User: The target is a DUF2190 family protein. Where does this nanobody sit on it?

Target sequence: MKNFIQDGKTIEYKVAETAIKSGDVRVIGDVAGVAVTDGAVDETVVLNVTGVYELAKGTGAITQGQKVYAAADGSGIVATAEDNKAVGCAWEAADAGDTTVLVKLNV

Starting nanobody: EVQLVESGGGLVQPGGSLTLSCAASGFTFSDYIMAWYRQAPGKKRELVAYILPNDKVGYMKSVKGRFTISRDNAKNSVYLQMNSLRAEDTAVYYCAARRLGYKGHYWGQGTLVTVSS

In silico complex, binder last:
């Protein structure tokens, strides 16, 4: 099959605005990615776009399977859509007192 | 083997400041999420602030802008700078450590912060 390009598990991203650290979330259009390495602004880094990741959680409890978003203010993963960018769904519930949440990317 | 030792609690007037410290041993400090929790009498323990291994921080809404969490990996220590203290900040403050991918916490013994006239 000649139209196959790749498995689609990673995407290249030119770092914009601020430097990125390994494990950071960035959203490219409708695609959420988790950085594999650190990168300075204008460097190209690889983001993972599949899988389940433990990401910093914003305020509030999250239920298993709930749709989740990267808060526009950078405060972490939240369950409130508003102007935030979708990143996937919660793999497990997270209590309000939890510091992180497991997120299945791009589902 | 794991130890978390808090210090810096005490009595302070409203509007005052305190710095809490937590010295850690018995684990690879730089790989852990460090956090401060607090528990006021008759209340549930609540997350106050956290700092991830990649230095991303989070705060509960009522303390954001007043409290600052930081870590020093060379000293295996985490700090909570508390400014503009209010009576509702009165609680026992606990240092906690958790490794990414694990649910279990290590807890310190707690340090009392009293904000009173």
């Amino acid at each position: 099959m000649k139209n196959f390009i790749q498995d689609g598990k990673t995407i290249e991203y030119k770092v914009a605005e601020t430097a990125i650290k390994s494990g950071d979330v960035r959203v490219i259009g409708d695609v959420a990615g988790v950085a594999v390495t650190d990168g300075a602004v204008d460097e190209t880094v690889v983001l993972n776009v599949t899988g389940v990741y433990e990401l910093a959680k914003g305020t509030g409890a999250i239920t298993q399977g709930q749709k989740v978003y990267a808060a526009a203010d950078g405060s972490g993963i939240v369950a409130t859509a508003e102007d935030n960018k979708a990143v996937g769904c919660a793999w497990e519930a997270a209590d309000a007192g939890d510091t992180t949440v497991l997120v299945k990317l791009n589902v | 083997e794991v130890q978390l030792v808090e210090s810096g609690g005490g009595l302070v007037q409203p509007g005052g400041s305190l710095t809490l410290s937590c010295a850690a041993s018995g684990f690879t400090f730089s790989d852990y999420i460090m956090a401060w929790y607090r528990q006021a009498p008759g209340k549930k323990r609540e997350l106050v602030a956290y700092i991830l291994p990649n230095d991303k921080v989070g705060y509960m809404k009522s303390v954001k802008g007043r409290f600052t969490i930081s870590r020093d990996n060379a000293k295996n220590s985490v700090y909570l700078q508390m400014n503009s203290l209010r009576a509702e900040d009165t609680a026992v403050y606990y240092c906690a450590a958790r490794r990414l991918g694990y649910k279990g916490h290590y807890w310190g013994q707690g340090t009392l912060v009293t904000v009173s006239s």

Model: The site combines strand residues of the target, including Asp24, Glu54, Ala56 and Thr100, with loops around Lys21, Gly74, Glu92 and Thr99. The binder meets it with all three CDRs and part of its framework. Numbering is sequential along each chain and follows no antibody scheme. None of these binders has been made or tested; all structures and binding effects are predictions.

User: Is binding better with serine in place of the binder's Lys56, or not?

Model: No, it is predicted to be worse. In CDR2, Lys56 rests against target Ala56 and hydrogen-bonds to the backbone of target Gly74. The variant has no reliable pose, but serine is probably too short to reach that surface. The starting design remains the running best.

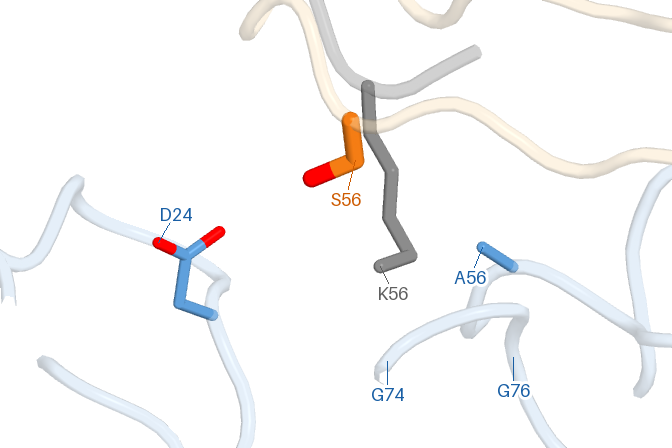
Serine (orange) in place of Lys56 (gray), with target Ala56, Gly74 and Gly76 in blue. Dashes in these pictures mark polar contacts in a single prediction; the description keeps to bonds found in a majority of the models.

User: Does asparagine in place of Tyr50 make a tighter or a looser binder?

Model: Looser, by prediction. Tyr50 in CDR2 spans two parts of the target, bonding to the Lys57 backbone while lying against Thr99. The variant cannot be placed with confidence; a small amide seems unlikely to do both jobs.

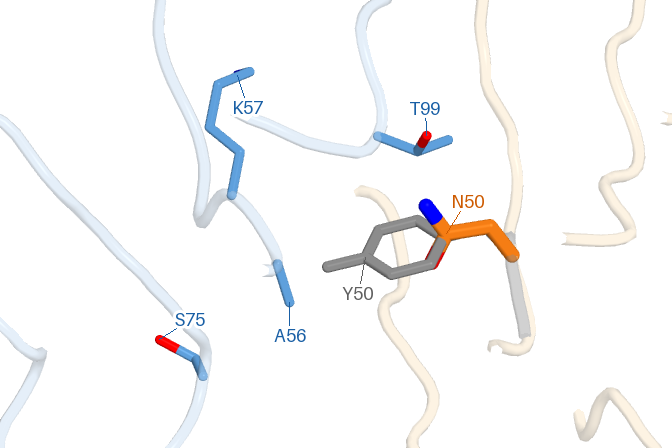
Asparagine in place of Tyr50, overlaid on the earlier pose near target Lys57 and Thr99.

User: Label tyrosine in place of Ile33 as a gain, a loss or neutral.

Model: A predicted loss. Ile33 in CDR1 sits against target Thr99, whose methyl group suits an aliphatic partner. No dependable pose emerges with tyrosine, whose ring may be too large here.

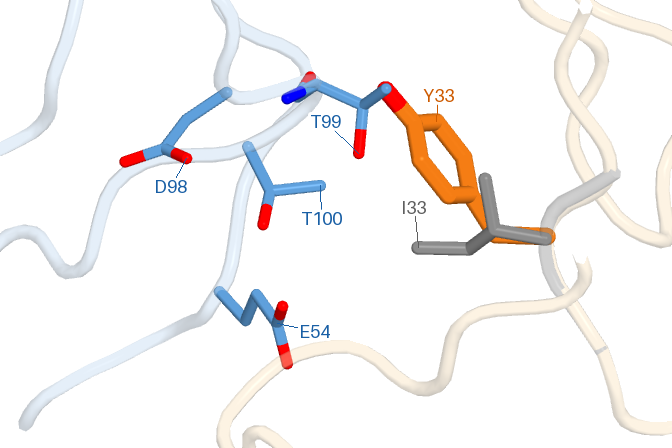
Tyrosine in place of Ile33, overlaid on the earlier pose near target Thr99 and Thr100.

User: Where does methionine in place of Leu100 stand against the running best?

Model: Far ahead in predicted binding. Both side chains lean on target Glu54 from CDR3, and binder Asn54 now adds a hydrogen bond to the backbone of target Ser22. Unbranched, flexible methionine may let the interface settle more comfortably. This variant becomes the running best.

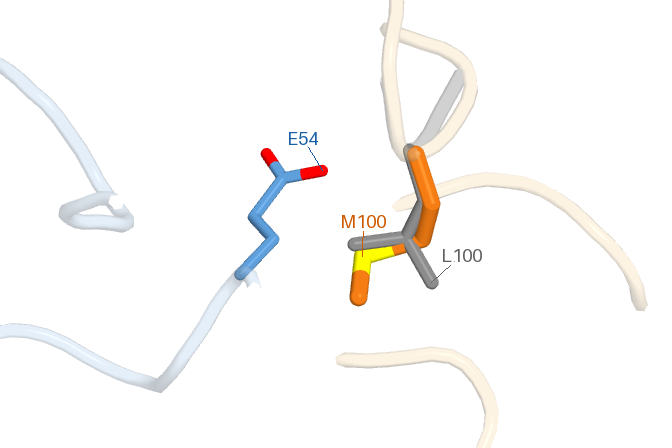
Methionine in place of Leu100, beside target Glu54.

User: Is binding better with valine in place of Leu52 and serine in place of both Asn54 and Arg98?

Model: No, it is computed to be far worse, with no trustworthy pose. Leu52 covers target Ala56, and Asn54 bonds to target Ser22 and Asp24. Arg98 in CDR3 forms a salt bridge with target Glu54 and hydrogen bonds with target Thr99 and Thr100. Shortening all three endangers these contacts, though the blame cannot be divided.

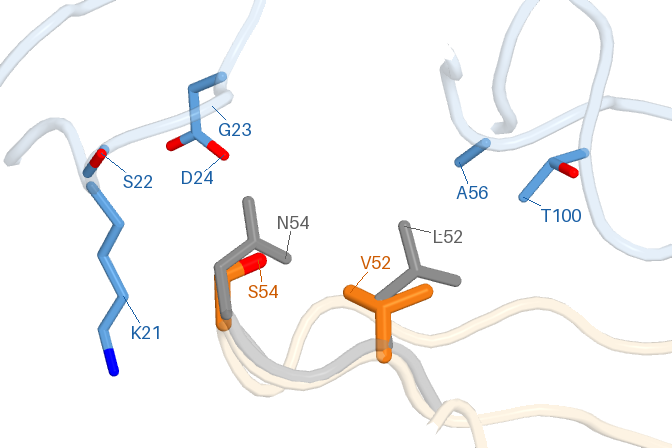
Valine and serine in place of Leu52 and Asn54, overlaid on the earlier pose near target Asp24 and Ala56.

User: Tighter or looser with histidine in place of Lys56 and lysine in place of Arg98?

Model: Neither; predicted affinity about matches the running best, which stays. Lys98 keeps the salt bridge to target Glu54 but lacks arginine's threonine hydrogen bonds, while His56 meets target Asp73 and Gly74. The pose shifts: Tyr50 trades its usual contacts for a backbone bond to target Ser75, and binder His105 bonds to target Thr99. Gains may offset losses.

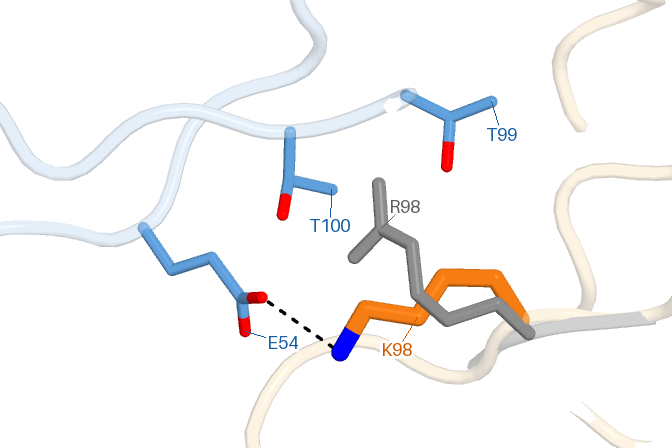
Lysine in place of Arg98 near target Glu54, Thr99 and Thr100, with the old binder overlaid on the new pose.

User: Gain, loss or neutral: histidine in place of Tyr50, aspartate in place of Leu52 and phenylalanine in place of Gly101?

Model: A large predicted loss, and the pose is uncertain. Tyr50 and Leu52 both cover target Ala56, while the Gly101 backbone in CDR3 bonds to target Glu54. A carboxylate would suit alanine's methyl group poorly, but any of the three mutations could contribute.

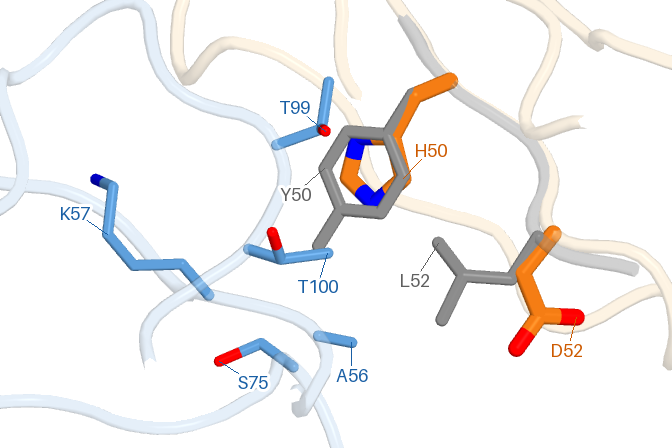
Histidine and aspartate in place of Tyr50 and Leu52, overlaid on the earlier pose near target Ala56 and Lys57.

User: Where does a variant stand with histidine in place of Lys56, glutamate in place of Gly104 and proline in place of His105?

Model: Ahead, as modelled, so all three carry forward. His56 lies against target Ala56 and Ser75 and bonds to the Ser75 backbone, and framework Lys61 now reaches target Thr59. CDR3 positions 104 and 105 make no lasting target contact before or after. No single mutation can take the credit.

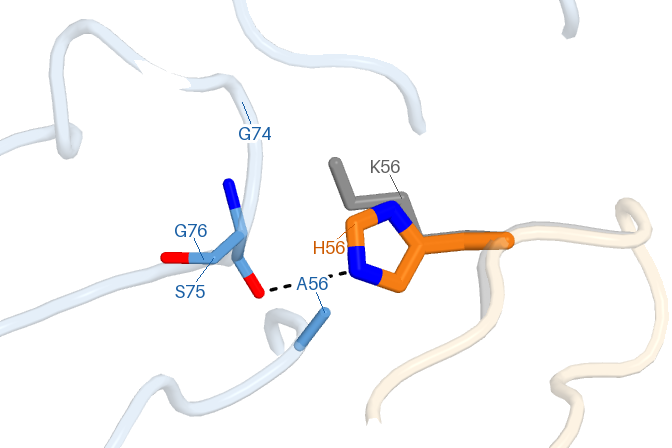
Histidine in place of Lys56, with target Ala56, Gly74 and Ser75.

User: Is binding better with aspartate in place of Asn54, or not?

Model: No, the prediction is far worse. Asn54 in CDR2 hydrogen-bonds to target Asp24 and the Ser22 backbone. Aspartate has nearly the same shape but lacks the amide donor and puts a negative charge beside Asp24, so repulsion is a likely cause.

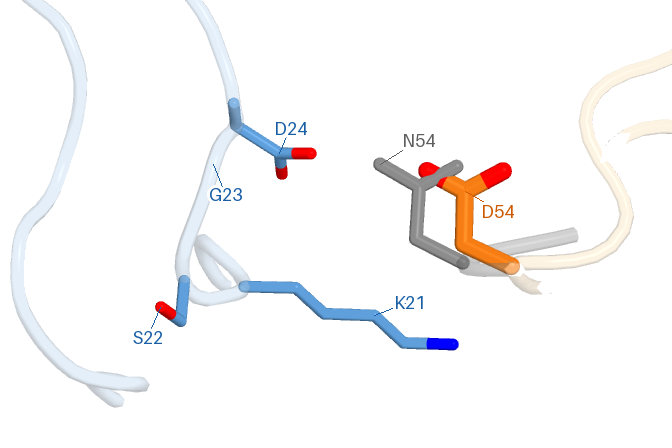
Aspartate in place of Asn54, with target Ser22 and Asp24.

User: Tighter or looser with valine in place of Leu52 and histidine in place of Arg98?

Model: Much looser, by prediction, with no settled pose. Valine may fall short of target Ala56, and histidine, shorter than arginine and mostly neutral, is a poor salt-bridge partner for target Glu54. Their effects cannot be separated here.

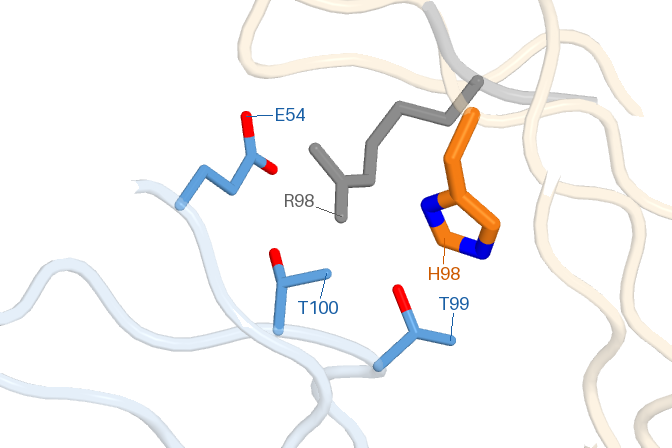
Histidine in place of Arg98, overlaid on the earlier pose near target Glu54, Thr99 and Thr100.

User: How would you label arginine in place of Ile33 with phenylalanine in place of His56?

Model: A large computed loss. Arginine brings a long, charged chain where isoleucine meets target Thr99, and phenylalanine's ring cannot hydrogen-bond to target Ser75 as histidine's does. The pose is unresolved, and this pair alone cannot show which matters.

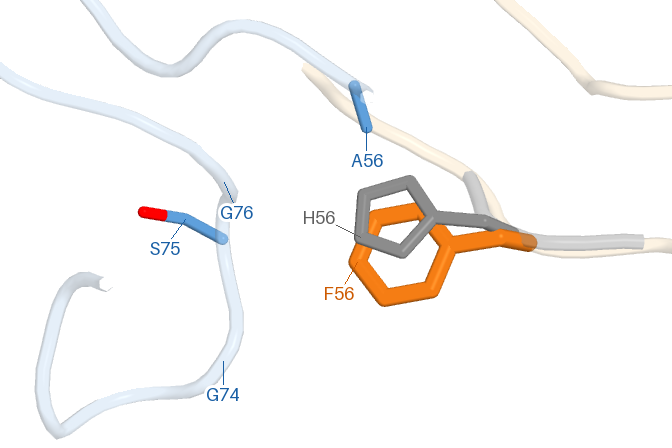
Phenylalanine in place of His56, overlaid on the earlier pose near target Ala56 and Ser75.

User: Where do leucine in place of Ala35, leucine in place of Tyr50 and serine in place of Arg98 leave the binder?

Model: Far behind in predicted binding, without a credible pose. Ala35 in CDR1 only grazes target Thr99, and leucine might crowd that spot. The other mutations remove the groups that bond to target Lys57 and Glu54, so several causes are plausible.

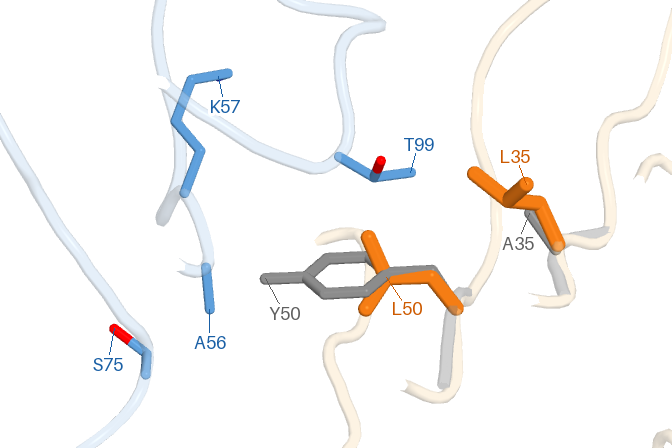
Leucines in place of Tyr50 and Ala35, overlaid on the earlier pose near target Lys57 and Thr99.

User: Is binding better with histidine in place of Asn54?

Model: No, it is expected to be worse. Histidine merely brushes target Lys21 and Ser22, and asparagine's two hydrogen bonds are gone. Polarity alone seems insufficient; the small amide's geometry probably matters.

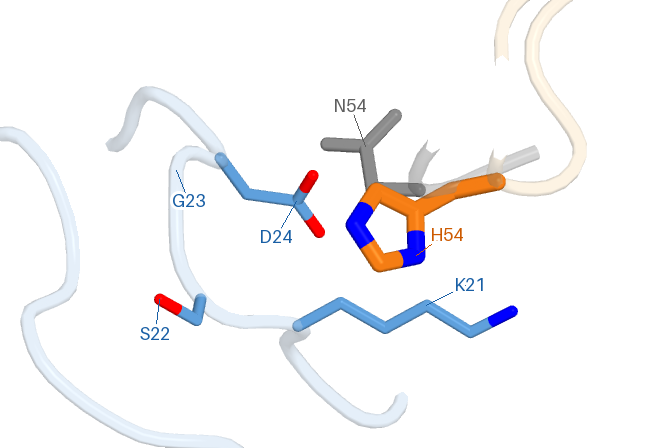
Histidine in place of Asn54, with target Lys21, Ser22 and Asp24.

User: Tighter or looser with lysine in place of Ile33 and valine in place of Met100?

Model: Far looser in the model, which finds no convincing pose. Lysine adds charge at the contact with target Thr99, and short, branched valine may not reach along target Glu54. Either or both could be responsible.

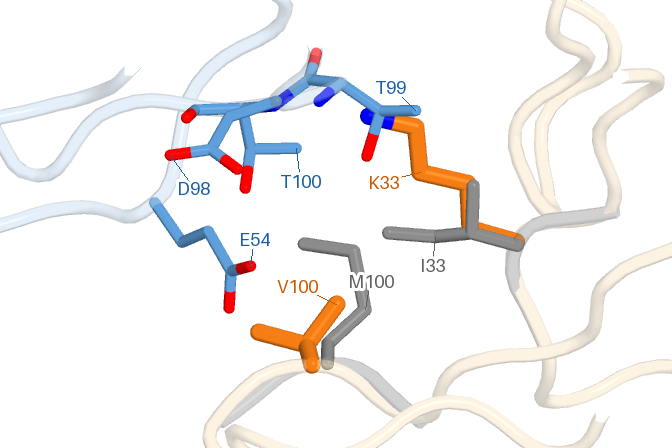
Lysine and valine in place of Ile33 and Met100, overlaid on the earlier pose near target Glu54 and Thr99.

User: Gain, loss or neutral for lysine in place of Tyr50?

Model: A large predicted loss, although lysine still touches target Ala56 and Thr99 and bonds to the Lys57 backbone. Elsewhere, His56 switches its bond from target Ser75 to Gly74, and binder Lys61 leaves target Thr59. The contacts hardly explain so large a drop. Perhaps a thin, charged chain fills the ring's space poorly and is costly to remove from water.

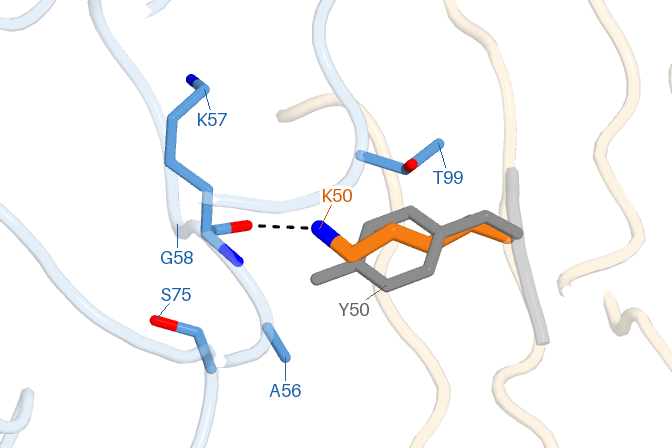
Lysine in place of Tyr50, with target Ala56, Lys57 and Thr99.

User: Where does phenylalanine in place of His56 stand on its own?

Model: About level in predicted binding, so the running best stays. Phenylalanine covers target Ala56 and Ser75 without the hydrogen bond, suggesting that packing matters more here. This also points to arginine at binder position 33 as the likelier problem in the earlier pair.

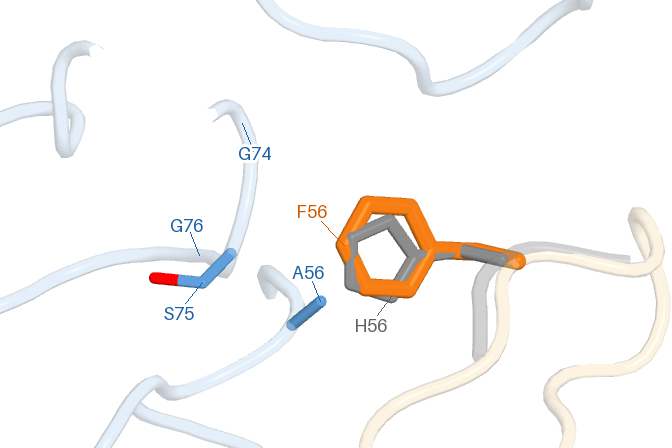
Phenylalanine in place of His56, with target Ala56 and Ser75.

User: Is binding better with alanine in place of Ile33 and asparagine in place of Gly101?

Model: No, it is predicted to be far worse. Ala33 loses touch with target Thr99, whereas Asn101 keeps the backbone bond to target Glu54. Binder Leu52 and Met100 pick up target Thr100, but Asn54 loses its bond to target Ser22. The missing isoleucine bulk is a plausible cause, though replacing glycine could also strain CDR3.

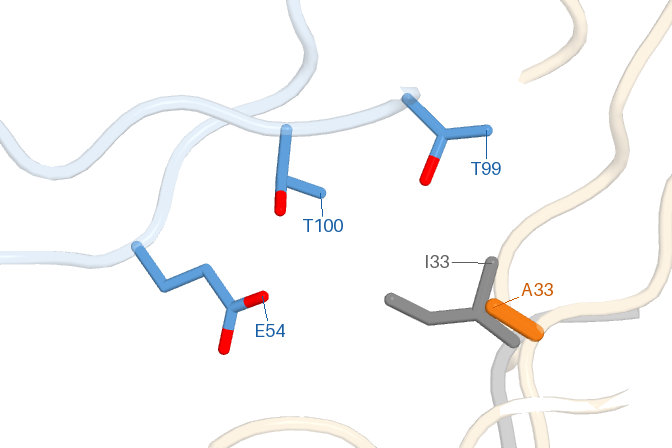
Alanine in place of Ile33, with target Glu54, Thr99 and Thr100.

User: Is the binder tighter or looser with threonine in place of its Gly58, lysine in place of Arg98 and aspartate in place of Glu104?

Model: Neither; computed affinity is about the same, and the running best stays. Lys98 retains the salt bridge to target Glu54, Thr58 skims target Thr59, and position 104 still has no steady contact. In a shifted pose, Asn54 loses both hydrogen bonds and His56 leaves target Ala56, while Ile33, Tyr50 and Leu52 gain contacts that may compensate.

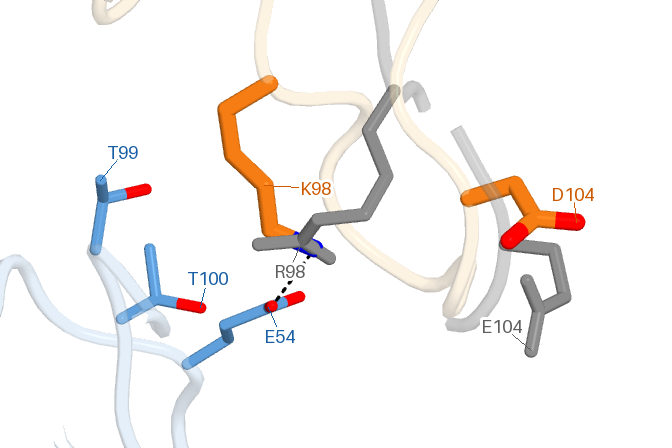
Lysine and aspartate in place of Arg98 and Glu104, with target Glu54, Thr99 and Thr100.

User: Gain, loss or neutral for phenylalanine in place of His56 with histidine in place of Pro105?

Model: A predicted gain, making this the running best. Phe56 rests on target Ala56 and Ser75, again without histidine's hydrogen bond. Since that mutation alone is neutral, restoring His105 appears to help, at least alongside Phe56. Neither residue at 105 holds a target contact, so the contacts do not explain why.

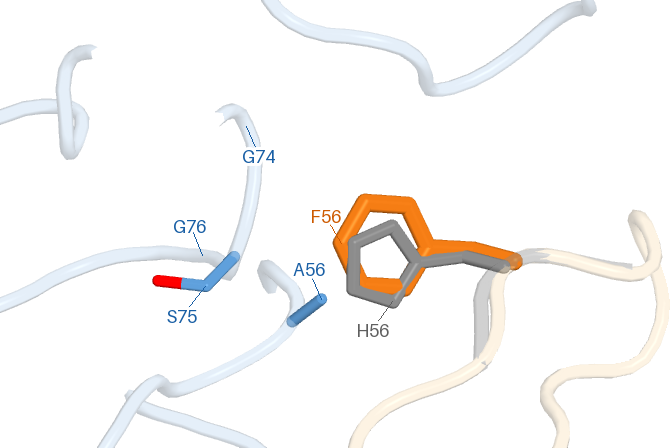
Phenylalanine in place of His56, with target Ala56, Ser75 and Gly76.

User: Which design is best overall?

Model: The one with this sequence: EVQLVESGGGLVQPGGSLTLSCAASGFTFSDYIMAWYRQAPGKKRELVAYILPNDFVGYMKSVKGRFTISRDNAKNSVYLQMNSLRAEDTAVYYCAARRMGYKEHYWGQGTLVTVSS

It is predicted to bind far better than the start, and its modelled interface is confident. It carries phenylalanine in place of Lys56, methionine in place of Leu100 and glutamate in place of Gly104. Only the methionine shows a predicted benefit as a lone mutation.

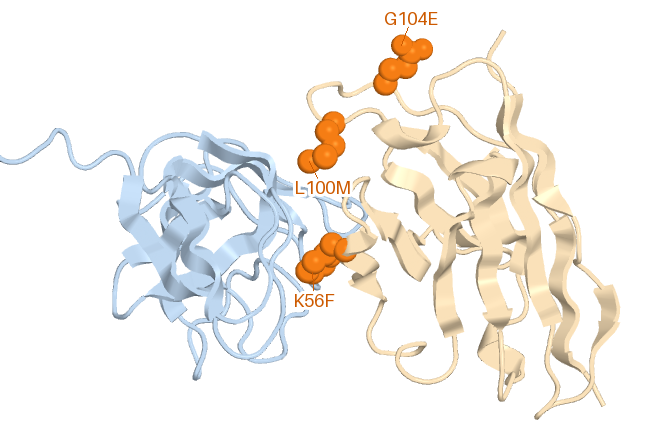
The final complex, with the target pale blue, the binder pale orange and side chains that differ from the start as orange spheres.

User: What does this target want from a binder?

Model: The predictions favor an uncharged, closely fitted patch over target Ala56 and Thr99: medium aliphatic side chains at binder positions 33 and 52, tyrosine at 50, and something substantial at 56, where lysine, histidine and phenylalanine all serve. Framework Tyr37 and Leu47 extend this patch to target Gly97.

Around it, they favor matched polar partners. Target Glu54 takes a positive charge from binder position 98, packing from Met100 and a backbone bond from Gly101. Target Ser22 and Asp24 suit the neutral amide of Asn54. Binder Asp55 and Lys103 form salt bridges with target Lys21 and Glu92, though no variant probes them.

The predictions argue against negative charge beside target Asp24, serine at binder position 56, and replacing Tyr50, even with a residue that keeps its contacts. They also disfavor resizing or charging Ile33, shortening Leu52 and removing the charge at 98, although that evidence comes mostly from combined mutations.